# Side-chain changes in a minibinder against a bacterial DUF302 protein

The target is a bacterial DUF302 domain-containing protein, and the sequence used here may represent a single domain of it. The binding site is an alanine-rich helical face, bordered by charged and polar side chains, the preceding loop and the C-terminal end of the chain.

Target sequence: MTYHFSKTVELPFDAAVAATIAALKHHGFGVLTQIDVKDTLNKKLGADFRPYLILGACNPKLAHEALTLEDKIGTMLPCNVVIQQHDGGKVEISAVDPVASMAAVENPKLGTVAGQVRELLKQVVADIA

Starting binder, 65 residues: SVRRRWTNRAASRLARILAKHEHKITDDEFRNLFREYVRKIRQSKSEREAKRILDDLDRELAKLQ

Computed backbone of the complex, before any changes:
């Protein structure tokens, strides 16, 4: 079982980021966090890393439901979506599969919420041009 | 390729135009415009045509409150 849904897109990195945020919002996700990994690794280590951005996506209704069902589930939130530019210039978008990432959580009440988020994130990745 | 380079430049500009005016439009309008104009850029016969399409979009969005 893989832990992500991924797609390579024919867009430059900045347009892919904009398209990803727009697709997330369309499917009810706000973007709560952004981690610019290239910038962070350059500042912390002097490393020359590829463009790599982590977006923390949150559907408030589903997050509220998950937090109600499992009080420590915030350790698995928000749902991460990655945009990266590989060597050669290809841009790839990857969204977490929350069913896979929450597999260690032994709470059957989460199954429905995790499945709903999974299907929405599948649609997000599919909808990006 | 030469075409890929200018369609990429146009897609980057599209993203900037929509970001500039995002407070004037809904999230759904943003997404729909992005998808529509990526398609128009990819169907354009020249960089000049893509530029004209994006200039017109920027001007129309500037009229909104």
């Amino acid at each position: 079982m893989t832990y992500h849904f991924s797609k390579t897109v024919e867009l430059p990195f900045d347009a892919a980021v904009a398209a990803t945020i727009a697709a997330l919002k369309h499917h009810g996700f706000g973007v709560l966090t952004q981690i610019d990994v290239k910038d962070t690794l350059n500042k912390k280590l002097g490393a020359d890393f590829r463009p790599y951005l982590i977006l923390g996506a949150c559907n408030p209704k589903l997050a509220h439901e998950a937090l109600t069902l499992e009080d420590k589930i915030g350790t698995m939130l928000p749902c991460n979506v990655v945009i990266q530019q590989h060597d050669g210039g290809k841009v790839e978008i990857s969204a977490v599969d929350p069913v896979a990432s929450m597999a260690a959580v032994e709470n059957p009440k989460l199954g429905t919420v995790a499945g709903q988020v999974r299907e929405l994130l599948k649609q997000v990745v599919a909808d990006i041009a | 390729s030469v075409r890929r380079r200018w369609t990429n430049r146009a897609a980057s500009r599209l993203a900037r135009i929509l970001a500039k005016h995002e407070h004037k439009i809904t999230d759904d309008e943003f997404r729909n415009l992005f998808r529509e104009y990526v398609r128009k850029i990819r169907q354009s016969k020249s960089e000049r045509e893509a530029k004209r399409i994006l200039d017109d979009l920027d001007r129309e969005l500037a009229k909104l409150q």

All structures and binding outcomes described here are computed, and none has been tested by experiment.

The starting binder meets the target with two helices. Helix 1 lies near target Pro12, Asp14 and Ala15, while helix 2 runs from target Lys25 and His26 across the alanines to Leu11 and Glu10. Each variant is made from the current lead, the best design up to that point, and is compared with it.

## Polar contacts and their neighbors on both helices

With S12D+R35V, the predicted affinity of the binder for the target falls sharply. In the starting design, binder Ser12 hydrogen-bonds to target Asp14, and binder Arg35 only grazes target Asp127. The variant cannot be placed reliably on the target, so its contacts are unknown. An aspartate facing Asp14 would plausibly replace a hydrogen bond with charge repulsion, but its effect cannot be separated from that of R35V. The starting design remains the current lead.

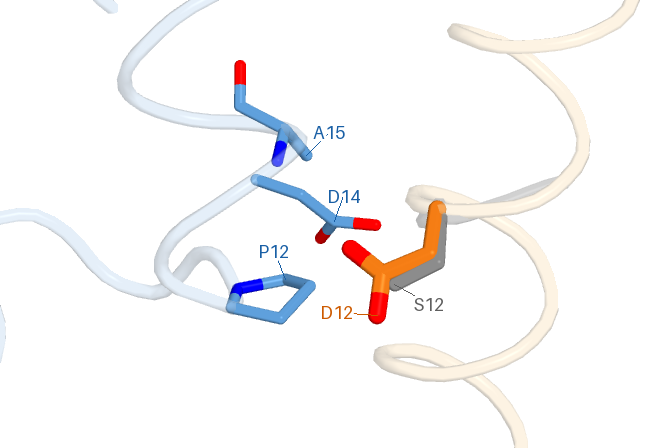
S12D is laid onto the earlier design's pose, with the old side chain in gray, the new one in orange and target Pro12, Asp14 and Ala15 in blue. Only one of the repeated predictions is pictured each time, with dashes for its possible hydrogen bonds; the description keeps to bonds found in a majority of the models.

Modeled binding after N8L+F30Y is greatly reduced. Before the changes, binder Asn8 rests against target Pro12 and binder Phe30 against target Ala22; afterward, no dependable bound arrangement emerges. The added hydroxyl may be hard to accommodate on a nonpolar surface, or leucine may fit poorly beside the proline. Neither change is kept.

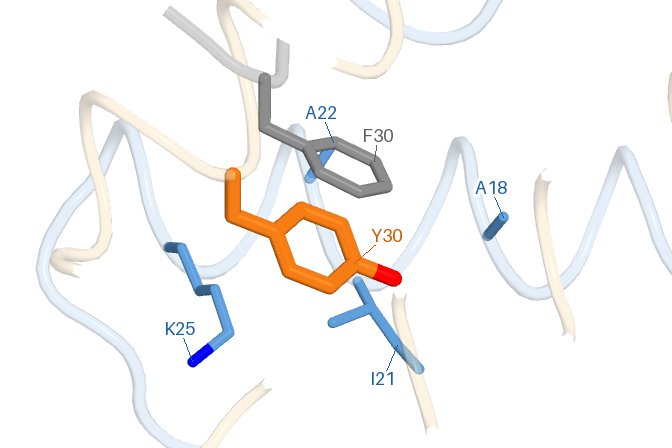
F30Y is shown with target Ala18, Ile21, Ala22 and Lys25.

On this prediction, D28Q would make binding much weaker. Binder Asp28 hydrogen-bonds to target His26, and replacing it is enough to leave the binder's position uncertain. Glutamine is longer and uncharged, which suggests that the histidine is best met by a short carboxylate. Asp28 stays.

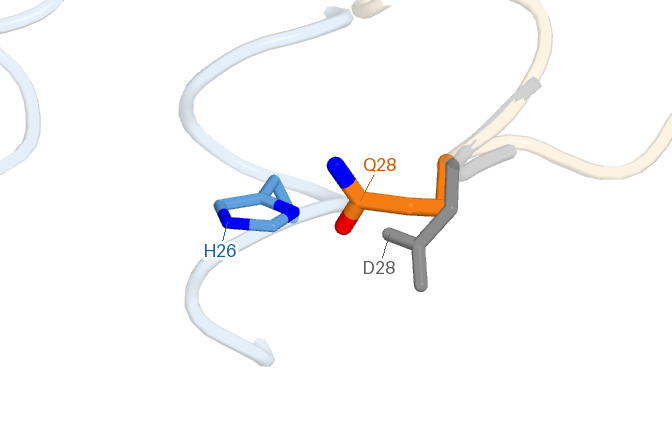
D28Q is laid onto the earlier design's pose beside target His26.

## The target's loop and the area around its His26

With A11F, the computed affinity rises substantially. Binder Ala11, in helix 1, reaches only target Pro12, whereas Phe11 lies against both Leu11 and Pro12. The ring probably buries nonpolar loop surface that a methyl group leaves exposed. This variant becomes the current lead.

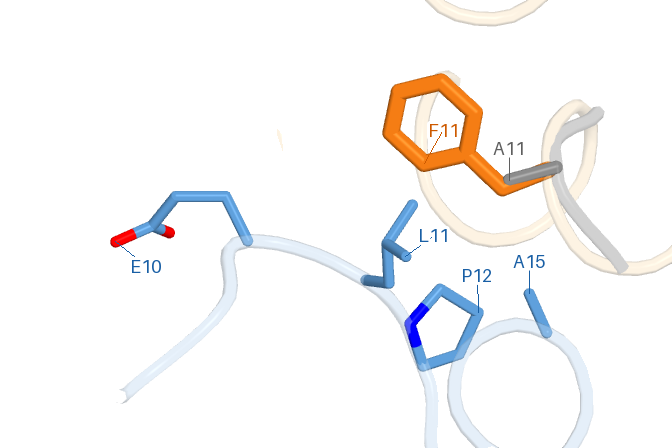
A11F is shown with target Glu10, Leu11, Pro12 and Ala15.

Predicted binding after R31S is much poorer. Binder Arg31, in helix 2, lies across target Ala22 and His26 and forms a salt bridge with target Asp127. Serine retains only the His26 contact and appears too short to span this part of the site. A new salt bridge from binder Glu22 to target Lys25 does not make up the difference, and the change is dropped.

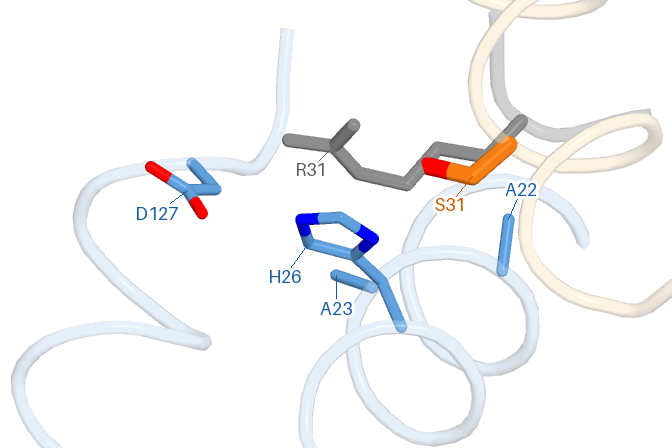
R31S is shown with target Ala22, Ala23, His26 and Asp127.

A19Q+R31Q is expected to make binding stronger. Binder Gln31 gives up arginine's salt bridge and its contact with target Ala22, but hydrogen-bonds to the target backbone at Ala23 and Asp127 and sits against Ala23 and His26. Binder Gln19 brushes target Ala18, where the former alanine has no consistent contact.

Elsewhere, binder Asp28 settles against target His26, and binder Arg35 and Val38 reach target Ala129. Binder Asp27 loses its salt bridge to target Lys25, and binder Phe34 loses contact with target Ala15. The backbone hydrogen bonds are a plausible source of the gain, although neither change is tested alone. Both pass into the current lead, which now carries A11F+A19Q+R31Q.

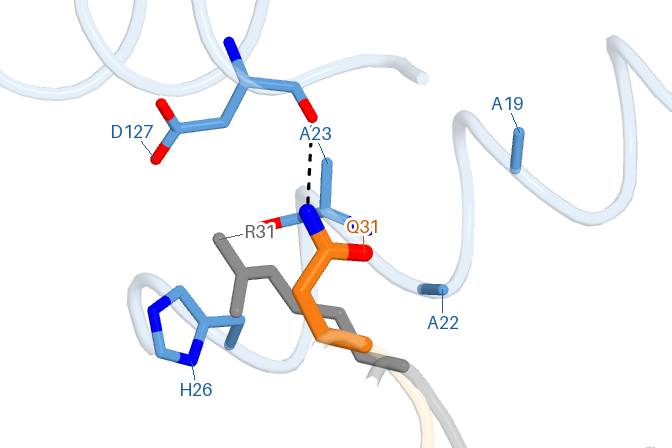
R31Q is shown with target Ala19, Ala22, Ala23, His26 and Asp127.

## The alanine face and the adjoining loop

With S12R+A15I, the modeled affinity drops steeply. Binder Arg12 replaces serine's hydrogen bond to target Asp14 with a salt bridge and lies against target Pro12 and Asp14. Binder Ile15 keeps alanine's contact with target Ala15 and adds Ala18.

On helix 2, binder Gln31 exchanges its backbone hydrogen bonds to target Ala23 and Asp127 for bonding to the backbone of Ala22. Binder Phe34 leaves target Ala18, while binder Asp27 regains its salt bridge to target Lys25 and touches His26. Larger side chains on helix 1 may shift how helix 2 sits, at a cost that outweighs the added contacts. The current lead is unchanged.

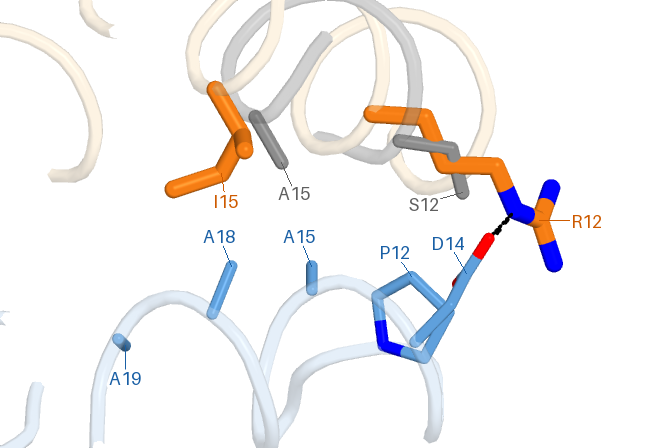
S12R+A15I is shown with target Pro12, Asp14, Ala15, Ala18 and Ala19.

Computed binding after F34K is severely reduced. Binder Phe34 covers target Ala18 and Ala19 in the middle of the site, and the lysine variant has no well-defined position on the target. These alanines offer a ring a nonpolar platform but provide no partner for a charge, so burying lysine there is likely to be costly. Phe34 is retained.

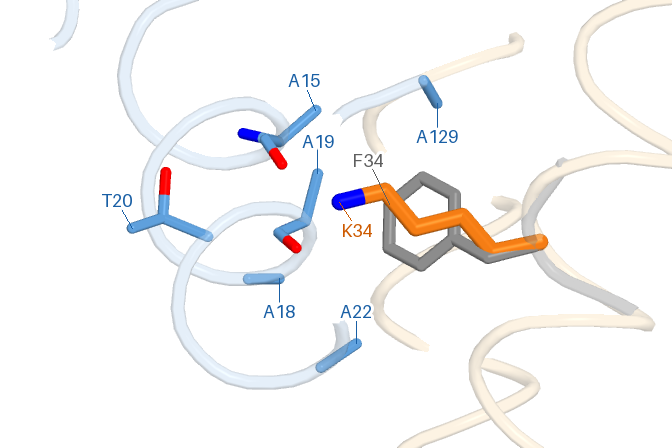
F34K is laid onto the earlier design's pose with target Ala15, Ala18, Ala19, Thr20, Ala22 and Ala129.

On this prediction, R4H+F11Q would weaken binding. Neither arginine nor histidine at binder position 4 holds a persistent contact in this comparison. Binder Gln11 still touches target Leu11 and Pro12 and adds a hydrogen bond to the backbone of Glu10, while binder Arg35 loses contact with target Ala129. A polar amide may cover the loop less effectively than a ring, though R4H could also contribute. The pair is set aside.

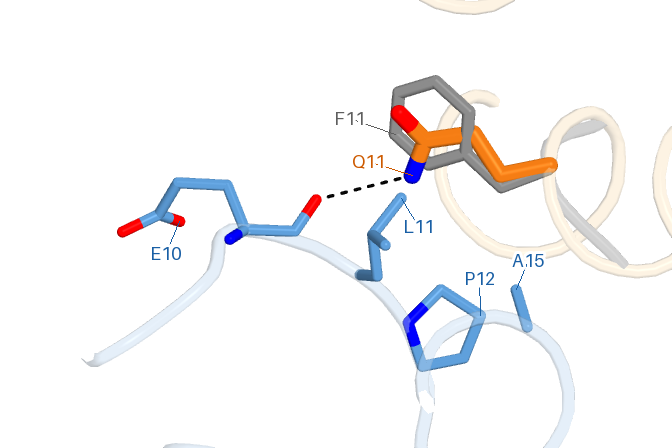
F11Q is shown with target Glu10, Leu11, Pro12 and Ala15.

## The target's C-terminus and polar rim

With F11A+Q31Y, the predicted affinity stays about where it was. Binder Ala11 keeps the contact with target Pro12 but loses Leu11. Binder Tyr31 spreads over target Ala22, Ala23 and His26 and hydrogen-bonds to Asp127, in place of glutamine's backbone bonds.

Binder Phe34 gains target Ala15, and binder Arg42 bonds to the backbone of target Ala129. Meanwhile, binder Asp28 no longer rests against target His26, nor binder Arg35 and Val38 against Ala129. Since A11F alone is strongly favorable, the even result suggests that tyrosine compensates for its reversal. The current lead keeps Phe11 and Gln31.

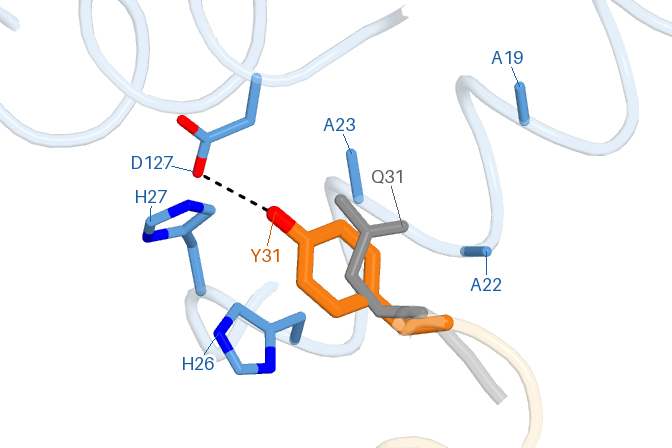
Q31Y is shown with target Ala19, Ala22, Ala23, His26, His27 and Asp127.

Modeled binding after D27E is markedly reduced. Both aspartate and glutamate at binder position 27 lie against target Lys25, and the only loss is the hydrogen bond from binder Arg35 to the backbone of target Asp127. The contacts do not readily explain so large an effect. Asp27 stays.

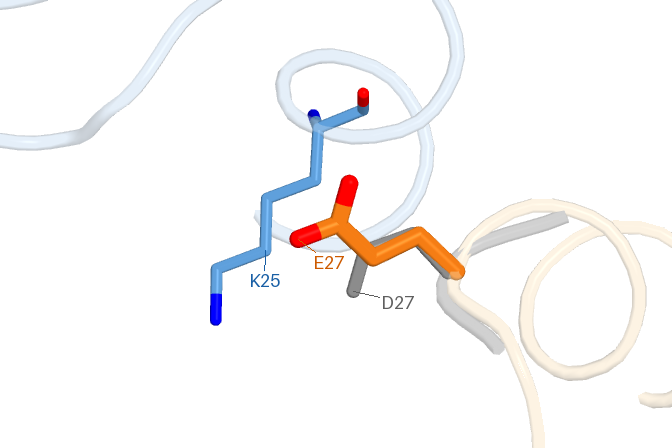
D27E is shown beside target Lys25.

R4N+Q31L is predicted to make binding weaker. Binder position 4 again has no stable contact before or after. Binder Leu31 touches target Ala22, Ala23 and His26, but its side chain cannot form glutamine's hydrogen bonds. Binder Phe34 gains target Ala15, whereas binder Arg35 loses its backbone bond to target Asp127, and both it and binder Val38 lose target Ala129. A looser hold on the target's C-terminus may account for the decline, and neither change is carried forward.

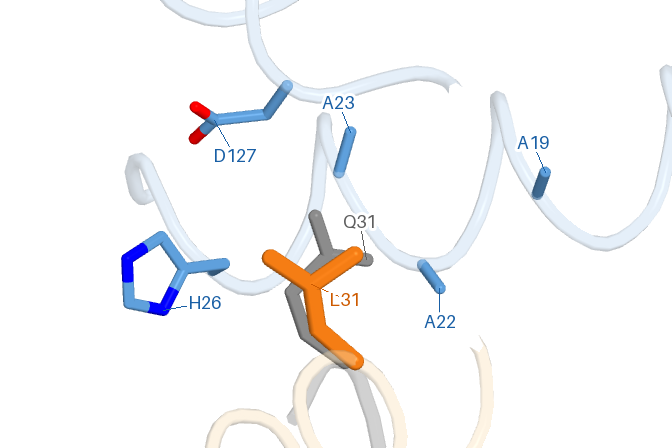
Q31L is shown with target Ala19, Ala22, Ala23, His26 and Asp127.

With S12R+D28E, the computed affinity falls a long way. Binder Arg12 again trades serine's hydrogen bond for a salt bridge to target Asp14 and contact with Pro12, and binder Val38 gains target Leu11. Binder Glu28 still touches target His26 but lacks aspartate's hydrogen bond. That loss agrees with D28Q in suggesting a need for a short side chain, although S12R also appears in another poor variant and may share responsibility. The current lead stands.

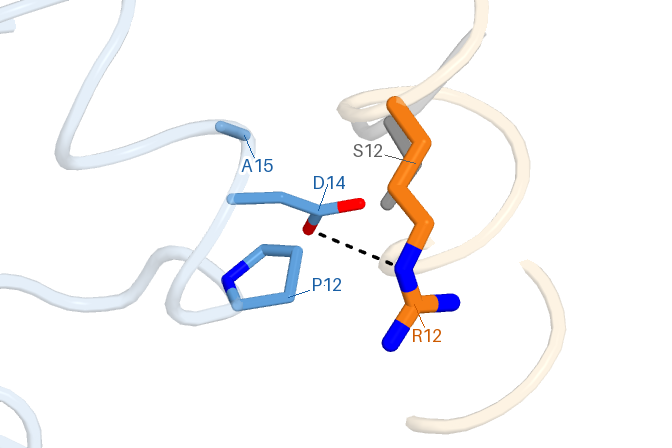
S12R is shown with target Pro12, Asp14 and Ala15.

Predicted binding after Q31F+R35H is improved. Binder Phe31 forgoes glutamine's hydrogen bonds and lies across target Ala22, Ala23, His26 and Asp127. Binder His35 preserves arginine's backbone bond to target Asp127 and its contact with Ala129, though it no longer rests against Asp127. Binder Phe34 gains target Ala15, and binder Asp28 sits less closely against target His26 while keeping its hydrogen bond.

A broad ring may fill this area better than leucine does, in line with the tyrosine variant, but the contribution of His35 is not isolated. Both changes enter the current lead alongside Phe11 and Gln19.

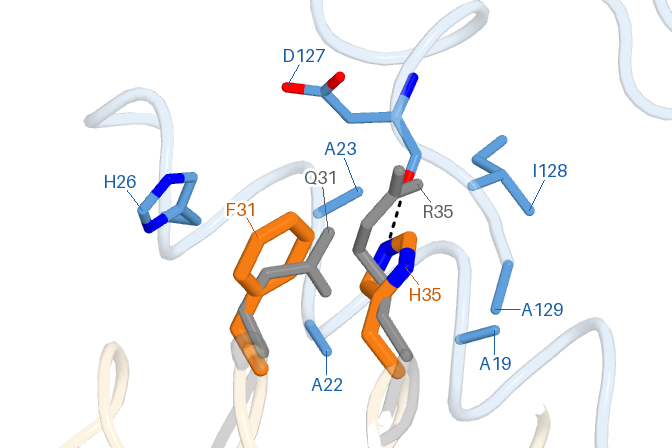
Q31F+R35H is shown with target Ala19, Ala22, Ala23, His26, Asp127, Ile128 and Ala129.

## The flanks and ends of the interface

On this prediction, A15W+D27Y would make binding far weaker. In the current lead, binder Ala15 meets target Ala15 and binder Asp27 meets target Lys25. With large aromatic groups at both positions, no convincing complex forms in the model. Crowding against the target helix is a reasonable inference, though either change could be responsible. Both are discarded.

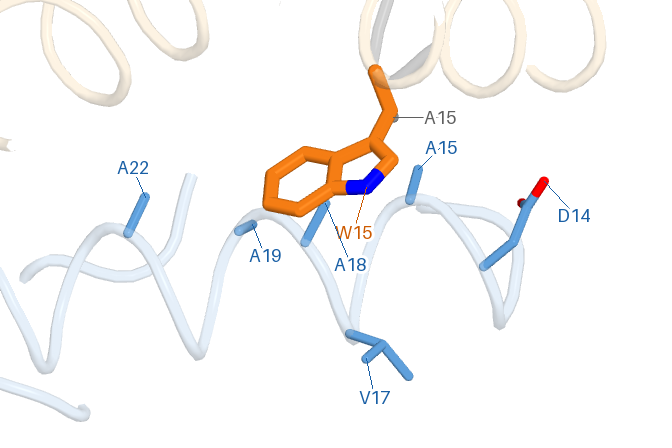
A15W is laid onto the earlier design's pose with target Asp14, Ala15, Val17, Ala18, Ala19 and Ala22.

With H35K+V38I, the expected affinity is essentially unchanged. Binder Lys35 only skims target Asp127, losing histidine's backbone bond and its contact with target Ala129. Binder Ile38 keeps valine's contact with Ala129 and extends to target Leu11. Binder Arg42 also bonds to the backbone of Ala129, while binder Phe34 loses target Ala15. These gains and losses may cancel, and the current lead keeps His35 and Val38.

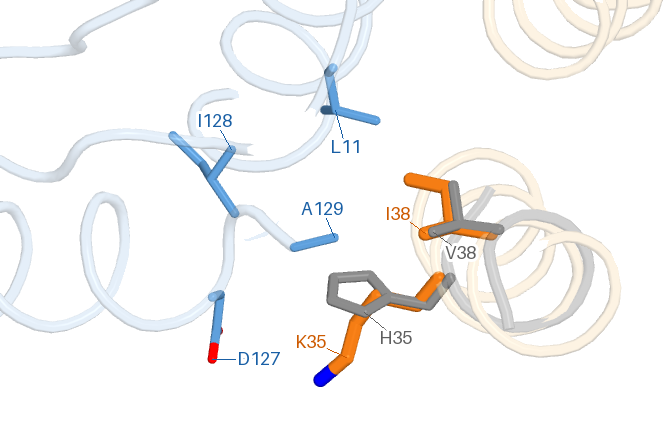
H35K+V38I is shown with target Leu11, Asp127, Ile128 and Ala129.

Computed binding after D27W is greatly reduced. Binder Trp27 touches target Ile21 and Ala22 as well as aspartate's partner, Lys25. Further along, binder Phe34 trades target Ala18 for Leu11, and binder His35 gains a backbone bond to target Ala129 as binder Val38 loses that residue. Binder Arg4 also loses a salt bridge that it makes with target Glu10 in the current lead. The bulky ring may shift the whole interface, and it removes a negative charge near the target lysine. The change is not kept.

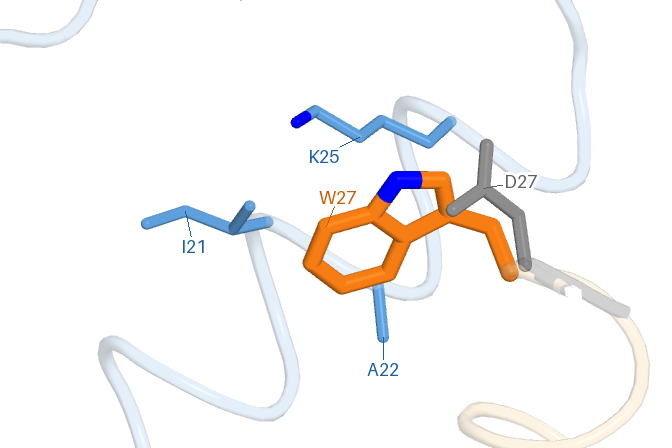
D27W is shown with target Ile21, Ala22 and Lys25.

R42L is predicted to make binding much weaker. Binder Arg42, on helix 2, hydrogen-bonds to the backbone of target Glu10, whereas leucine makes no lasting contact with the target. The long hydrogen-bond donor probably secures this end of the helix to the target loop. Arg42 is retained.

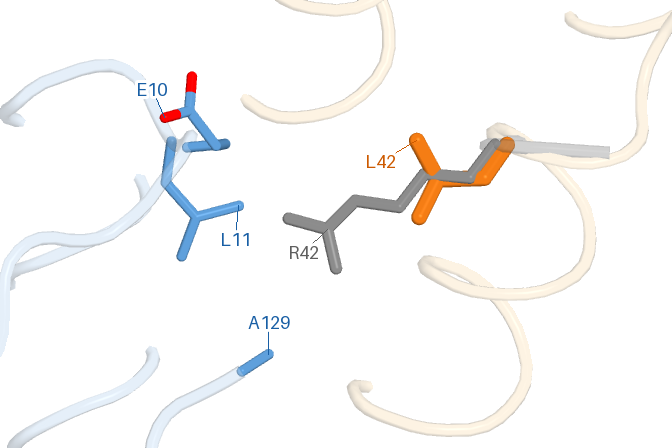
R42L is shown with target Glu10, Leu11 and Ala129.

## The interface as a whole

The best design overall carries A11F+A19Q+R31F+R35H relative to the start. Its predicted binding is far stronger than that of the starting design, and its interface is modeled with confidence.

Final binder: SVRRRWTNRAFSRLARILQKHEHKITDDEFFNLFHEYVRKIRQSKSEREAKRILDDLDRELAKLQ

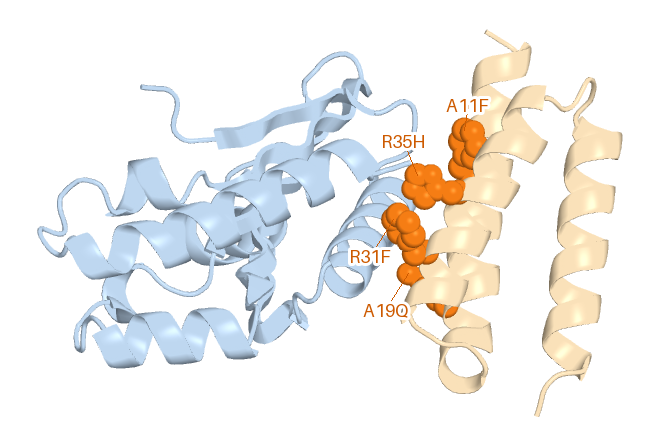
The whole final complex is shown with the target in pale blue, the binder in pale orange and the side chains that differ from the start as orange spheres.

The predictions favor a binder that covers the target's nonpolar surface with aromatic rings. Binder Phe11 lies on the target's Leu11 and Pro12, binder Phe30 and Phe34 on the alanine face, and binder Phe31 between that face and target His26 and Asp127. Single changes support Phe11 and Phe34 directly, whereas the evidence for Phe30 and Phe31 comes from pairs.

Around these rings, the predictions favor polar side chains of particular lengths. The binder does best with aspartate at 27 and 28, facing target Lys25 and His26, and with arginine at 42, reaching the backbone of target Glu10. Paired changes also suggest keeping binder Ser12 and Ala15 small. Binder positions 35 and 38, at the target's C-terminus, appear more tolerant, since histidine with valine and lysine with isoleucine fare about equally.

The predictions disfavor lysine on the alanine face, serine at binder position 31, larger replacements for the two aspartates and, less certainly, an acid opposite target Asp14. Added contacts alone are a poor guide, because several bulkier variants touch more of the target locally while their predicted binding falls sharply.